# Side-chain recognition between a minibinder and a restriction endonuclease

The target was a bacterial restriction endonuclease.

Target sequence: MIRNERKKTVRRVVRKKDLAARYPRAKEFLFQFSRDNPGVLRGYREDLKQMERTDSASDVDSDDETVIAEALAEVLRNTAVGNDQATAYHRLMIGIVEFIFYPQLSHPKKEQEIHEGRKRIDIVMENGAHTGVFYTLPNIRHLPCAYVPLECKNYGREVANPELDQLAGRFSVNRGKVGFLCCREFENRDLFIQRCRDTFGDDRGLVLPLDDPTVLHYLDRIAHGNRNELEREWAHLVNEVCLN

Starting binder: MSYRLWLVYFLIRVIPDIFDGAKEILNFLLSDDDDDDDDDDEYLSDTQERVLIKLIEAAARIMQRIMQERR

Predicted structure:
């Protein structure tokens, strides 16, 4: 983060009473809502297990989506590169990907592995698309993607073949051969795209890079009420890799 | 399920993932109060605190609209 050149980040203790005193109407409203609607929260948990996927995000108040998209973008911009914030970056990107690719990709599943004494979190999104890019990939282009893995690298340097090969190594027919490589910024994005093209042409799977400019662009479209245009943006990303 | 309801549950799940310690704050805001506490201390920057509040307020507004539509 911050990186703010003029200001060092200062950690503070945030207490529940301080927050409730500052924002009493938010606390009152959230409490009253949960009290008046106990079945909504219980039903939501049940519905998540049986959730019908929708391909439309219509009827959403655009002001609320704007606030959420801008907040997620601000957190991303304020997440510093490097090992200290790698876990924070990973958790943020899970949420951002779920928000961006709703409703086609959902239900992120965290898998925690220990590798040589280090924890590693493997994340997959479930593909429930009935239309759009994530329907077309398995059903028209014959590229399995029942699950879509995410690999997140919070490096200060651009990703390259080792990171691409690590994600492609997670592919299989049964789990899927389409995945996102989430990273910060490229120095030479065109070269990395060519490496993705080579991987795809060698039948090793489809690696889609999600760098900060791409992710911030998607969030900006949502922030301006243009979620309905994201499908074309996703198709463009796929075509960058698939169509040479 | 409606997209508005999904957004509320998305925010409830995402806020604790993004902000360390926000799970307890969110549970406090969603529960009957008066559990004063010597809660776990959490460290947030000024920017993180402001963003957290924006997200909580968005959740509250979406919940309010859901309730208005059901009445």
């Amino acid at each position: 983060m911050i990186r703010n050149e003029r200001k060092k980040t200062v950690r503070r203790v945030v207490r529940k009473k301080d927050l409730a005193a500052r924002y009493p109407r938010a606390k009152e409203f959230l409490f009253q809502f949960s009290r008046d609607n106990p079945g909504v929260l219980r039903g939501y948990r049940e519905d998540l297990k049986q959730m019908e996927r929708t391909d439309s995000a219509s009827d959403v108040d655009s002001d609320d989506e704007t606030v959420i998209a801008e907040a997620l973008a601000e957190v991303l911009r304020n997440t510093a590169v490097g090992n200290d914030q790698a876990t924070a970056y990973h958790r943020l990107m899970i949420g951002i990907v779920e928000f961006i690719f709703y409703p086609q990709l959902s239900h992120p599943k965290k898998e925690q592995e220990i590798h040589e004494g280090r924890k590693r979190i493997d994340i997959v999104m479930e593909n429930g698309a009935h239309t759009g890019v994530f329907y077309t990939l398995p059903n028209i282009r014959h590229l399995p993607c029942a699950y879509v893995p995410l690999e997140c690298k919070n490096y200060g340097r651009e990703v390259a073949n080792p990171e691409l090969d690590q994600l492609a190594g997670r592919f299989s027919v049964n789990r899927g051969k389409v995945g996102f490589l989430c990273c910060r910024e490229f120095e030479n994005r065109d070269l990395f795209i060519q490496r993705c093209r080579d991987t795809f042409g060698d039948d090793r799977g489809l690696v889609l890079p999600l760098d900060d400019p791409t992710v911030l662009h998607y969030l900006d479209r949502i922030a301006h009420g243009n979620r309905n245009e994201l499908e074309r943006e996703w198709a463009h990303l796929v075509n960058e890799v698939c169509l040479n | 399920m409606s997209y508005r309801l999904w957004l509320v549950y998305f925010l409830i799940r995402v806020i604790p993932d993004i902000f360390d310690g926000a799970k307890e704050i969110l549970n406090f805001l969603l529960s009957d109060d008066d559990d004063d506490d010597d809660d776990d201390d959490e460290y947030l920057s000024d920017t993180q605190e402001r963003v957290l509040i924006k997200l909580i307020e968005a959740a509250a507004r979406i919940m309010q609209r859901i309730m208005q539509e059901r009445r």

All structures and binding outcomes described here came from a predictive model, and none was measured experimentally.

## The second helix and its neighbours

Changing the binder's glutamate 24 to proline and aspartate 35 to asparagine left predicted affinity about the same, so the starting design remained the reference, the best design so far. Both original residues had only grazed the target's Lys16. Pro24 still did and Asn35 made no steady contact, so little was apparently at stake.

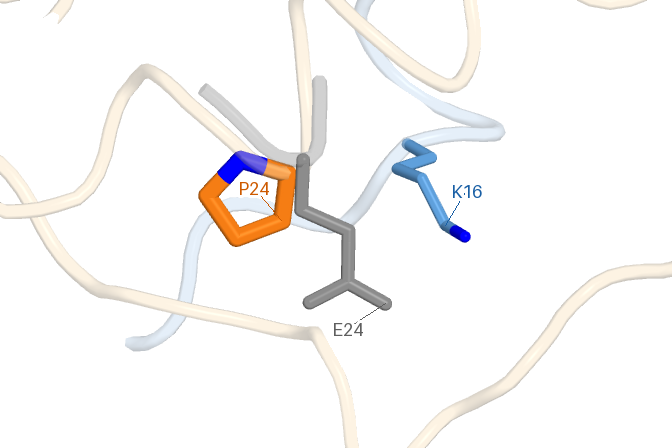
Binder glutamate 24 to proline beside target Lys16, with the old side chain gray, the new one orange and target residues blue. The close-ups each come from a single predicted structure, whose polar contacts are dashed; some don't hold up in repeat predictions, and the text doesn't count them.

A variant with glutamate 49 to aspartate, isoleucine 53 to leucine and arginine 61 to leucine was predicted to bind worse. Asp49 lost the salt bridges to target Arg12 and Arg22, perhaps for lack of reach, and Leu61 could not pair with target Asp64. Leu53 kept the target's Tyr23 but released Leu19, and the binder shifted.

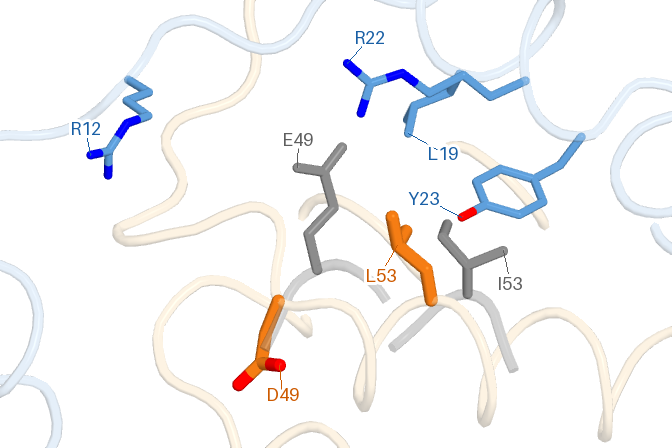
Binder isoleucine 53 to leucine and glutamate 49 to aspartate, with target Arg12, Leu19, Arg22 and Tyr23.

## The first helix and the short strand

Tryptophan 6 to valine, leucine 30 to phenylalanine and serine 31 to isoleucine were together expected to reduce affinity. The tryptophan had spanned target Met51, Glu98, Phe99 and Tyr102, whereas the small valine reached only Tyr102, a plausible source of the loss. Phe30 packed more widely but lacked the backbone hydrogen bond to target Ser34, and Ile31 found no steady partner.

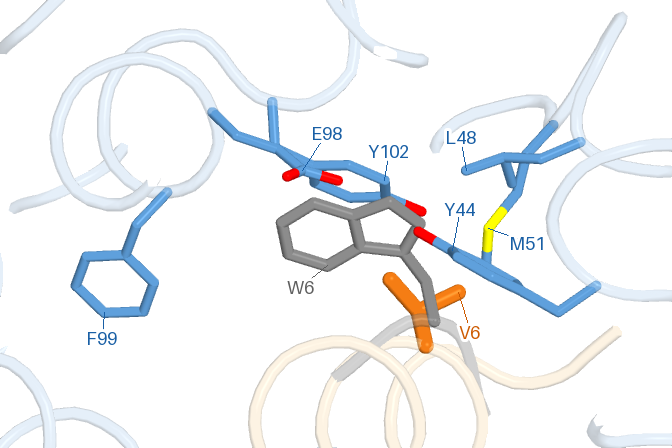
Binder tryptophan 6 to valine, with target Met51, Glu98, Phe99 and Tyr102.

Predicted affinity fell sharply with leucine 11 to phenylalanine, glutamate 42 to methionine and lysine 54 to methionine. The methionines added packing on target Val14 and Val67, but Phe11 lost the leucine's contact with target Ile68. The ring may have fitted poorly there, since other nonpolar contacts, with target Val75 and Leu19, also disappeared.

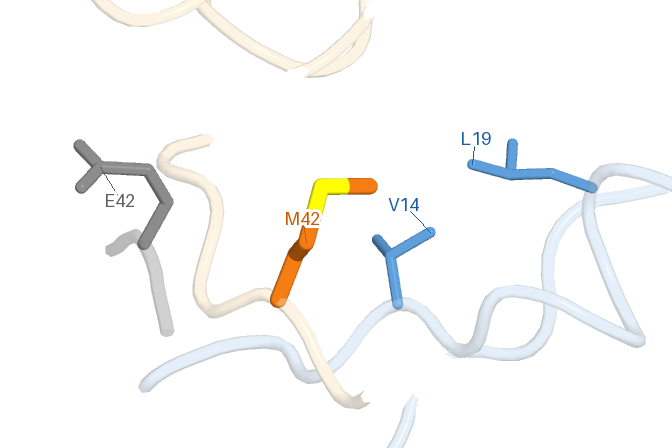
Binder glutamate 42 to methionine near target Val14 and Leu19, with the old binder laid onto the new pose.

Glutamate 24 to arginine, aspartate 32 to lysine and glutamate 42 to aspartate made no appreciable difference to predicted binding. Yet the binder shifted, Lys32 left target Phe31, and the binder's strand lost its backbone hydrogen bonds to target Val14 and Arg12. The contacts did not explain this tolerance.

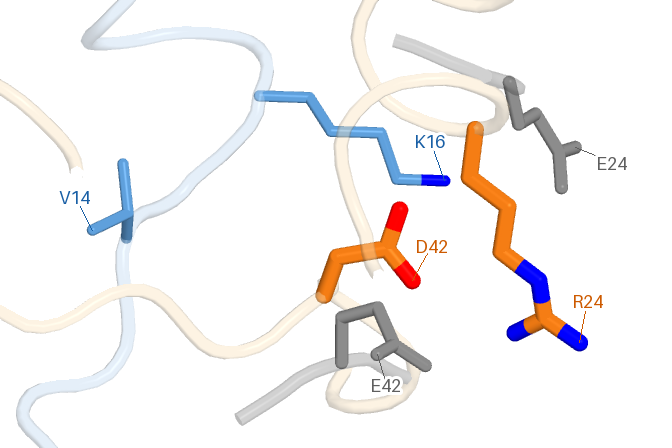
Binder glutamate 42 to aspartate and glutamate 24 to arginine, with target Val14 and Lys16.

## The third helix and the polar contacts

The variant carrying aspartate 33 to leucine and glutamine 64 to isoleucine was expected to be a weaker binder. Ile64 lay against target Phe29 as the glutamine had, and Leu33 merely brushed target Lys16 instead of Lys27. Binder Phe28 lost its contact with target Ala20, but otherwise the interface offered little explanation.

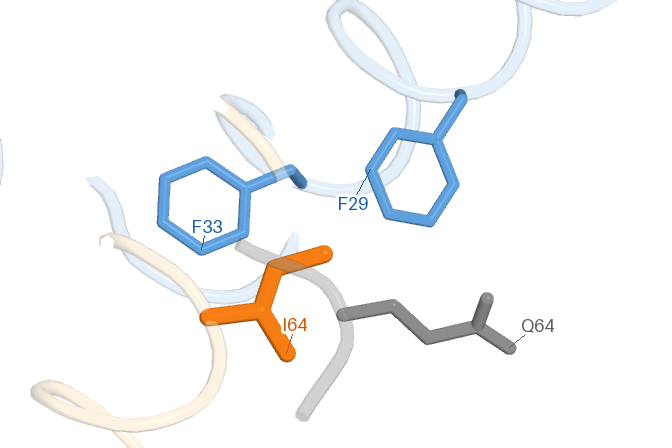
Binder glutamine 64 to isoleucine, with target Phe29 and Phe33.

Phenylalanine 19 to alanine with arginine 65 to proline was predicted to diminish binding greatly. The phenylalanine had only skimmed target Val75, while the arginine had formed a salt bridge with target Asp61. Both contacts vanished and the binder moved. Proline lacks the amide hydrogen that a helix needs, so it may also have distorted the third helix.

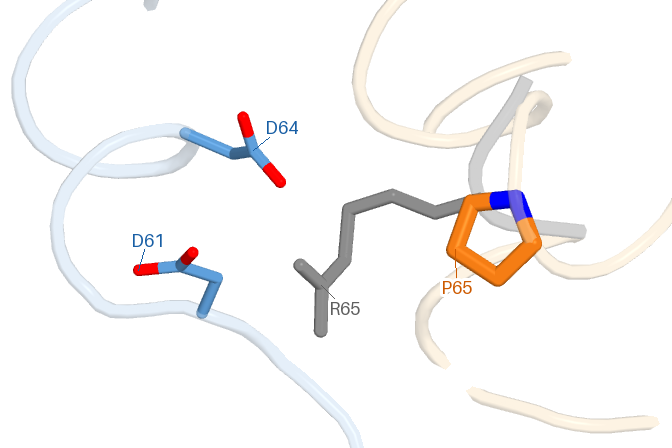
Binder arginine 65 to proline, with target Asp61 and Asp64.

With arginine 13 to tyrosine, leucine 44 to phenylalanine and arginine 50 to serine, the design was predicted to bind far worse. The model could not place it reliably, so its contacts were unknown. In the reference, Arg13 had engaged target Glu98 and Tyr44, Arg50 had paired with target Glu74, and Leu44 had lain along target Arg12 and Val14. Removing positive charges that faced acidic residues was one possible cause.

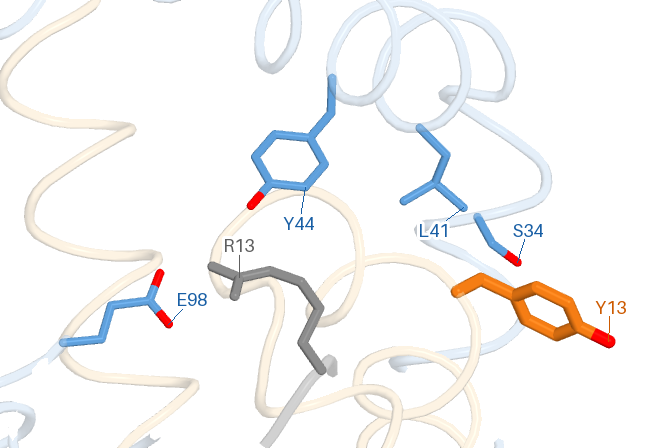
Binder arginine 13 to tyrosine near target Tyr44 and Glu98, with the variant laid onto the earlier design's pose.

Aspartate 20 to glutamine, methionine 63 to isoleucine and arginine 65 to phenylalanine gave what was expected to be a much weaker binder. Ile63 kept target Leu30 and Phe33 and added Phe29, but the salt bridges to target Arg91 and Asp61 were gone and the binder shifted. Both replacements of Arg65 had accompanied large losses, suggesting that its charge mattered, although neither was tested alone.

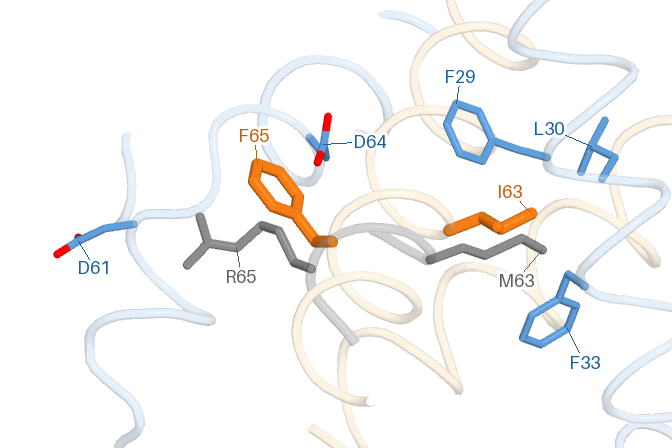
Binder methionine 63 to isoleucine and arginine 65 to phenylalanine, with target Phe29, Leu30, Phe33 and Asp61.

## Around the target's Phe99, Val14 and Lys16

Predicted affinity dropped steeply with phenylalanine 10 to isoleucine and aspartate 41 to proline. Pro41 preserved the contact with target Val13. The phenylalanine, however, had covered target Gly95, Glu98 and Phe99, and isoleucine retained only Glu98. Glycine leaves room on a helix surface that a flat ring can fill, and the shorter, branched side chain probably could not.

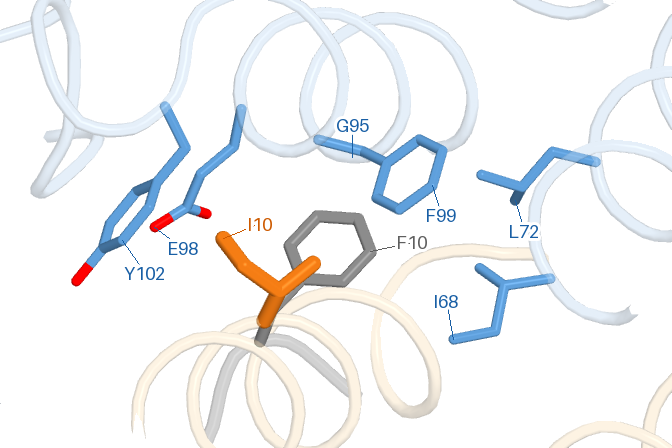
Binder phenylalanine 10 to isoleucine, with target Gly95, Glu98 and Phe99.

Aspartate 33 to serine and glutamate 42 to alanine were predicted to boost binding, and this variant became the reference. Ser33 still grazed target Lys27, and Ala42 kept the backbone hydrogen bond to target Val14, which needs no particular side chain. Elsewhere, binder Leu5 and Met67 gained packing on target Phe33 and Gln32. Trimming a very acidic stretch may have eased its self-repulsion, but the local contacts did not explain the gain.

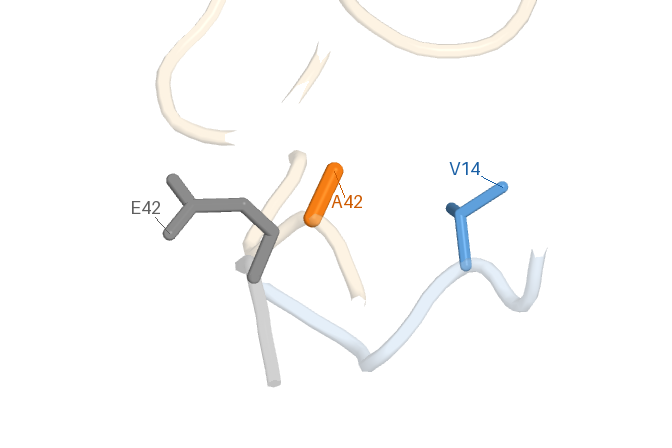
Binder glutamate 42 to alanine beside target Val14.

Against this reference, arginine 4 to aspartate, phenylalanine 10 to methionine and alanine 60 to phenylalanine were expected to reduce affinity. Met10 held target Phe99 but gave up Leu72, Gly95 and Glu98, again pointing to a need for the ring. Asp4 lost a faint contact with target Asp59. Phe60 extended from target Ala26 to Tyr23 and Leu30, while the binder's second helix lost contact with target Leu30 and Ser34.

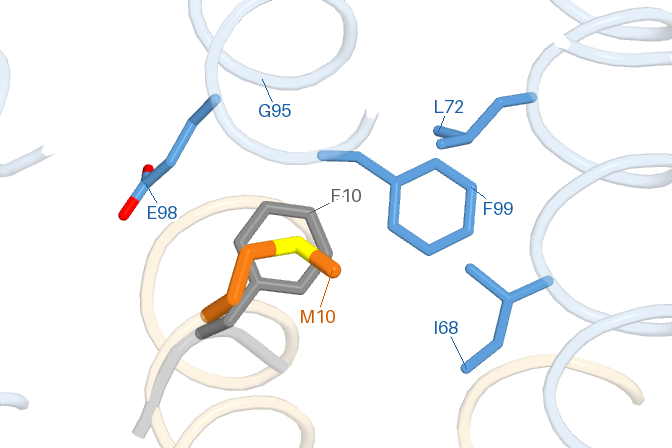
Binder phenylalanine 10 to methionine, with target Leu72, Gly95, Glu98 and Phe99.

A variant combining isoleucine 25 to leucine, phenylalanine 28 to leucine and arginine 50 to glutamine was predicted to bind worse. Both leucines still touched target Lys16, but Leu25 lost target Leu19 and Leu28 lost target Ala20. Neutral Gln50 gave up the salt bridge to target Glu74. Either looser packing or the missing charge could have been responsible.

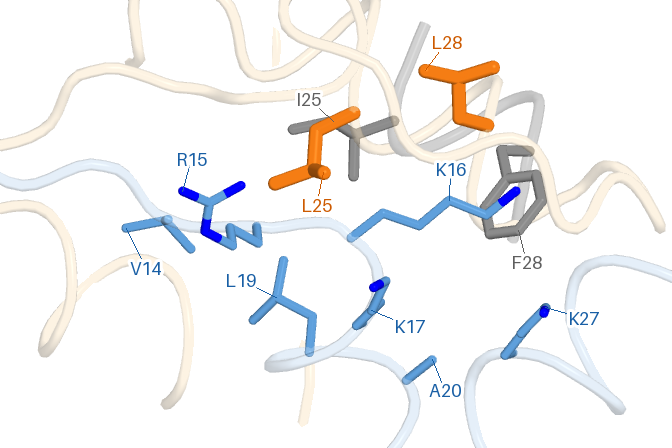
Binder phenylalanine 28 to leucine and isoleucine 25 to leucine, with target Lys16, Leu19 and Ala20.

Predicted affinity rose with phenylalanine 28 to tyrosine, threonine 47 to tyrosine and glutamine 48 to glutamate, and all three were carried into a new reference. Tyr28 kept target Lys16 and Ala20, added Lys17 and Lys27, and made a backbone hydrogen bond with Lys27. Tyr47 reached beyond target Glu74 to Asn78, and Glu48 formed a salt bridge with target Arg11. Tyrosine suits such polar surroundings, offering a ring for packing and a hydroxyl that tolerates water, but no substitution could be credited individually.

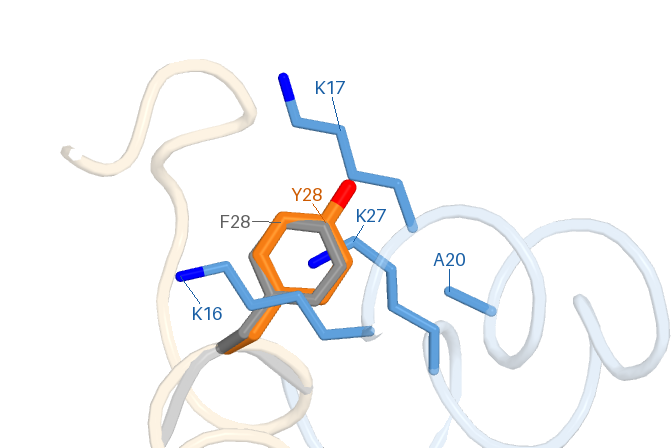
Binder phenylalanine 28 to tyrosine, with target Lys16, Lys17, Ala20 and Lys27.

## The acidic patch and the charged rim

Aspartate 17 to glutamate and glutamine 64 to arginine left expected affinity essentially unchanged, and the reference was kept. The acid at position 17 exchanged target Lys110 for Arg91, replacing one salt bridge with another. Arg64 still rested on target Phe29, and its closeness to the like-charged target Arg25 carried no evident net penalty.

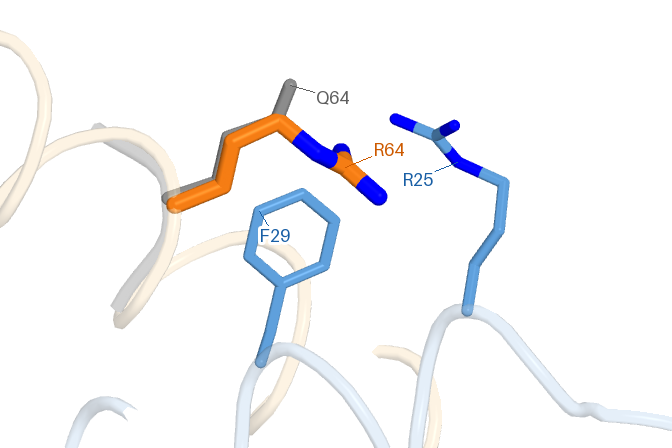
Binder glutamine 64 to arginine, with target Arg25 and Phe29.

Leucine 7 to serine, aspartate 36 to glutamate and lysine 54 to alanine were predicted to diminish binding severely. No dependable bound arrangement emerged. In the reference, Asp36 had no steady partner and Lys54 only grazed target Val67, whereas Leu7 packed against target Val60 and Phe99. A small polar serine at that nonpolar site was the likeliest cause, though Lys54 had also been replaced in an earlier large loss.

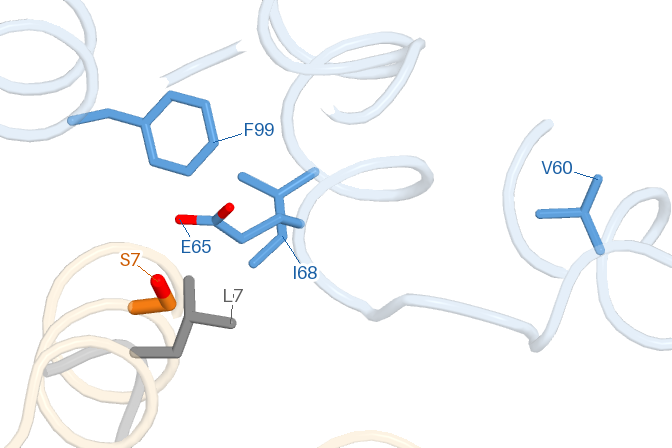
Binder leucine 7 to serine, with target Val60 and Phe99.

The variant with tyrosine 3 to phenylalanine, leucine 26 to valine and leucine 44 to glutamine was expected to be a weaker binder. Phe3 kept most of the ring's packing but, lacking a hydroxyl, lost the hydrogen bonds to target Glu65 and Arg227. Position 26 made no steady contact either way. Gln44 lost the backbone bond to target Arg12, a loss tolerated earlier, so the hydroxyl seemed the better explanation.

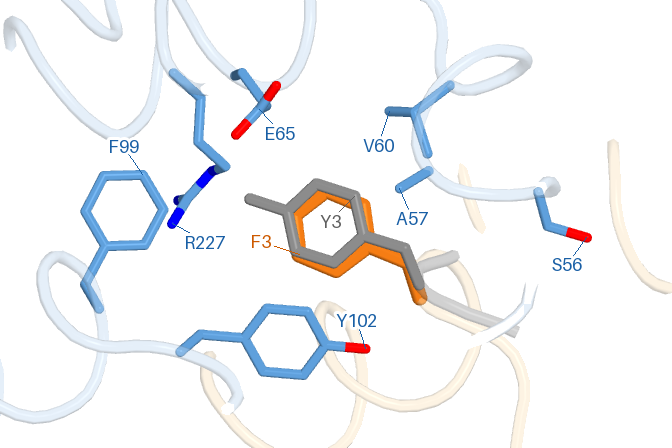
Binder tyrosine 3 to phenylalanine, with target Val60, Glu65, Tyr102 and Arg227.

Predicted binding held about level with arginine 4 to glutamine, aspartate 36 to serine and aspartate 46 to serine. Positions 4 and 36 touched the target lightly at most. Ser46 gave up a salt bridge to target Arg12, which binder Glu49 also engaged, and binder Tyr43 gained a backbone hydrogen bond to target Arg11. That may have offset this loss and some reduced packing by binder Tyr28.

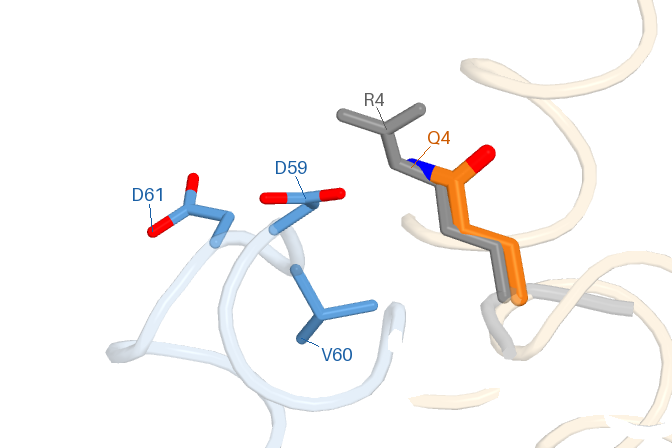
Binder arginine 4 to glutamine, with target Asp59, Val60 and Asp61.

## What the target wanted from a binder

The best design carried Tyr28, Ser33, Ala42, Tyr47 and Glu48. It had a confidently modelled interface and was predicted to bind far better than the starting design.

Final binder: MSYRLWLVYFLIRVIPDIFDGAKEILNYLLSDSDDDDDDDDAYLSDYEERVLIKLIEAAARIMQRIMQERR

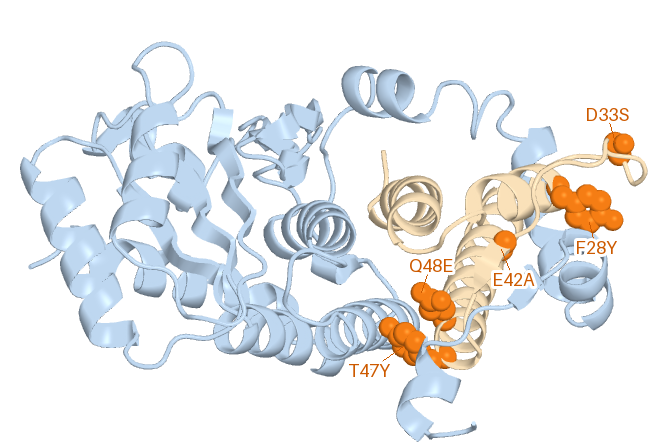
The final complex, with the target pale blue, the binder pale orange and the side chains that differ from the start as orange spheres.

Because substitutions came in groups, preferences at single positions were inferences. The predictions favored a first helix with large aromatic residues at binder positions 6 and 10 and leucines at 7 and 11, covering the target surface around Ile68, Gly95, Phe99 and Tyr102. At position 3 they favored tyrosine, whose hydroxyl could reach target Glu65 and Arg227. Isoleucines at binder positions 25 and 53 covered target Leu19, and tyrosines at 28 and 47 suited the more polar edges.

They also favored matched charges: binder arginines at 13, 61 and 65 facing target Glu98, Asp64 and Asp61, and binder glutamates at 48 and 49 facing target Arg11, Arg12 and Arg22. Small neutral residues served at binder positions 33 and 42, while 4, 24, 35 and 36 appeared permissive. The changes to avoid were shrinking the first helix's nonpolar anchors, enlarging Leu11, shortening Glu49, placing proline in the third helix and removing the binder's arginines opposite acidic target residues.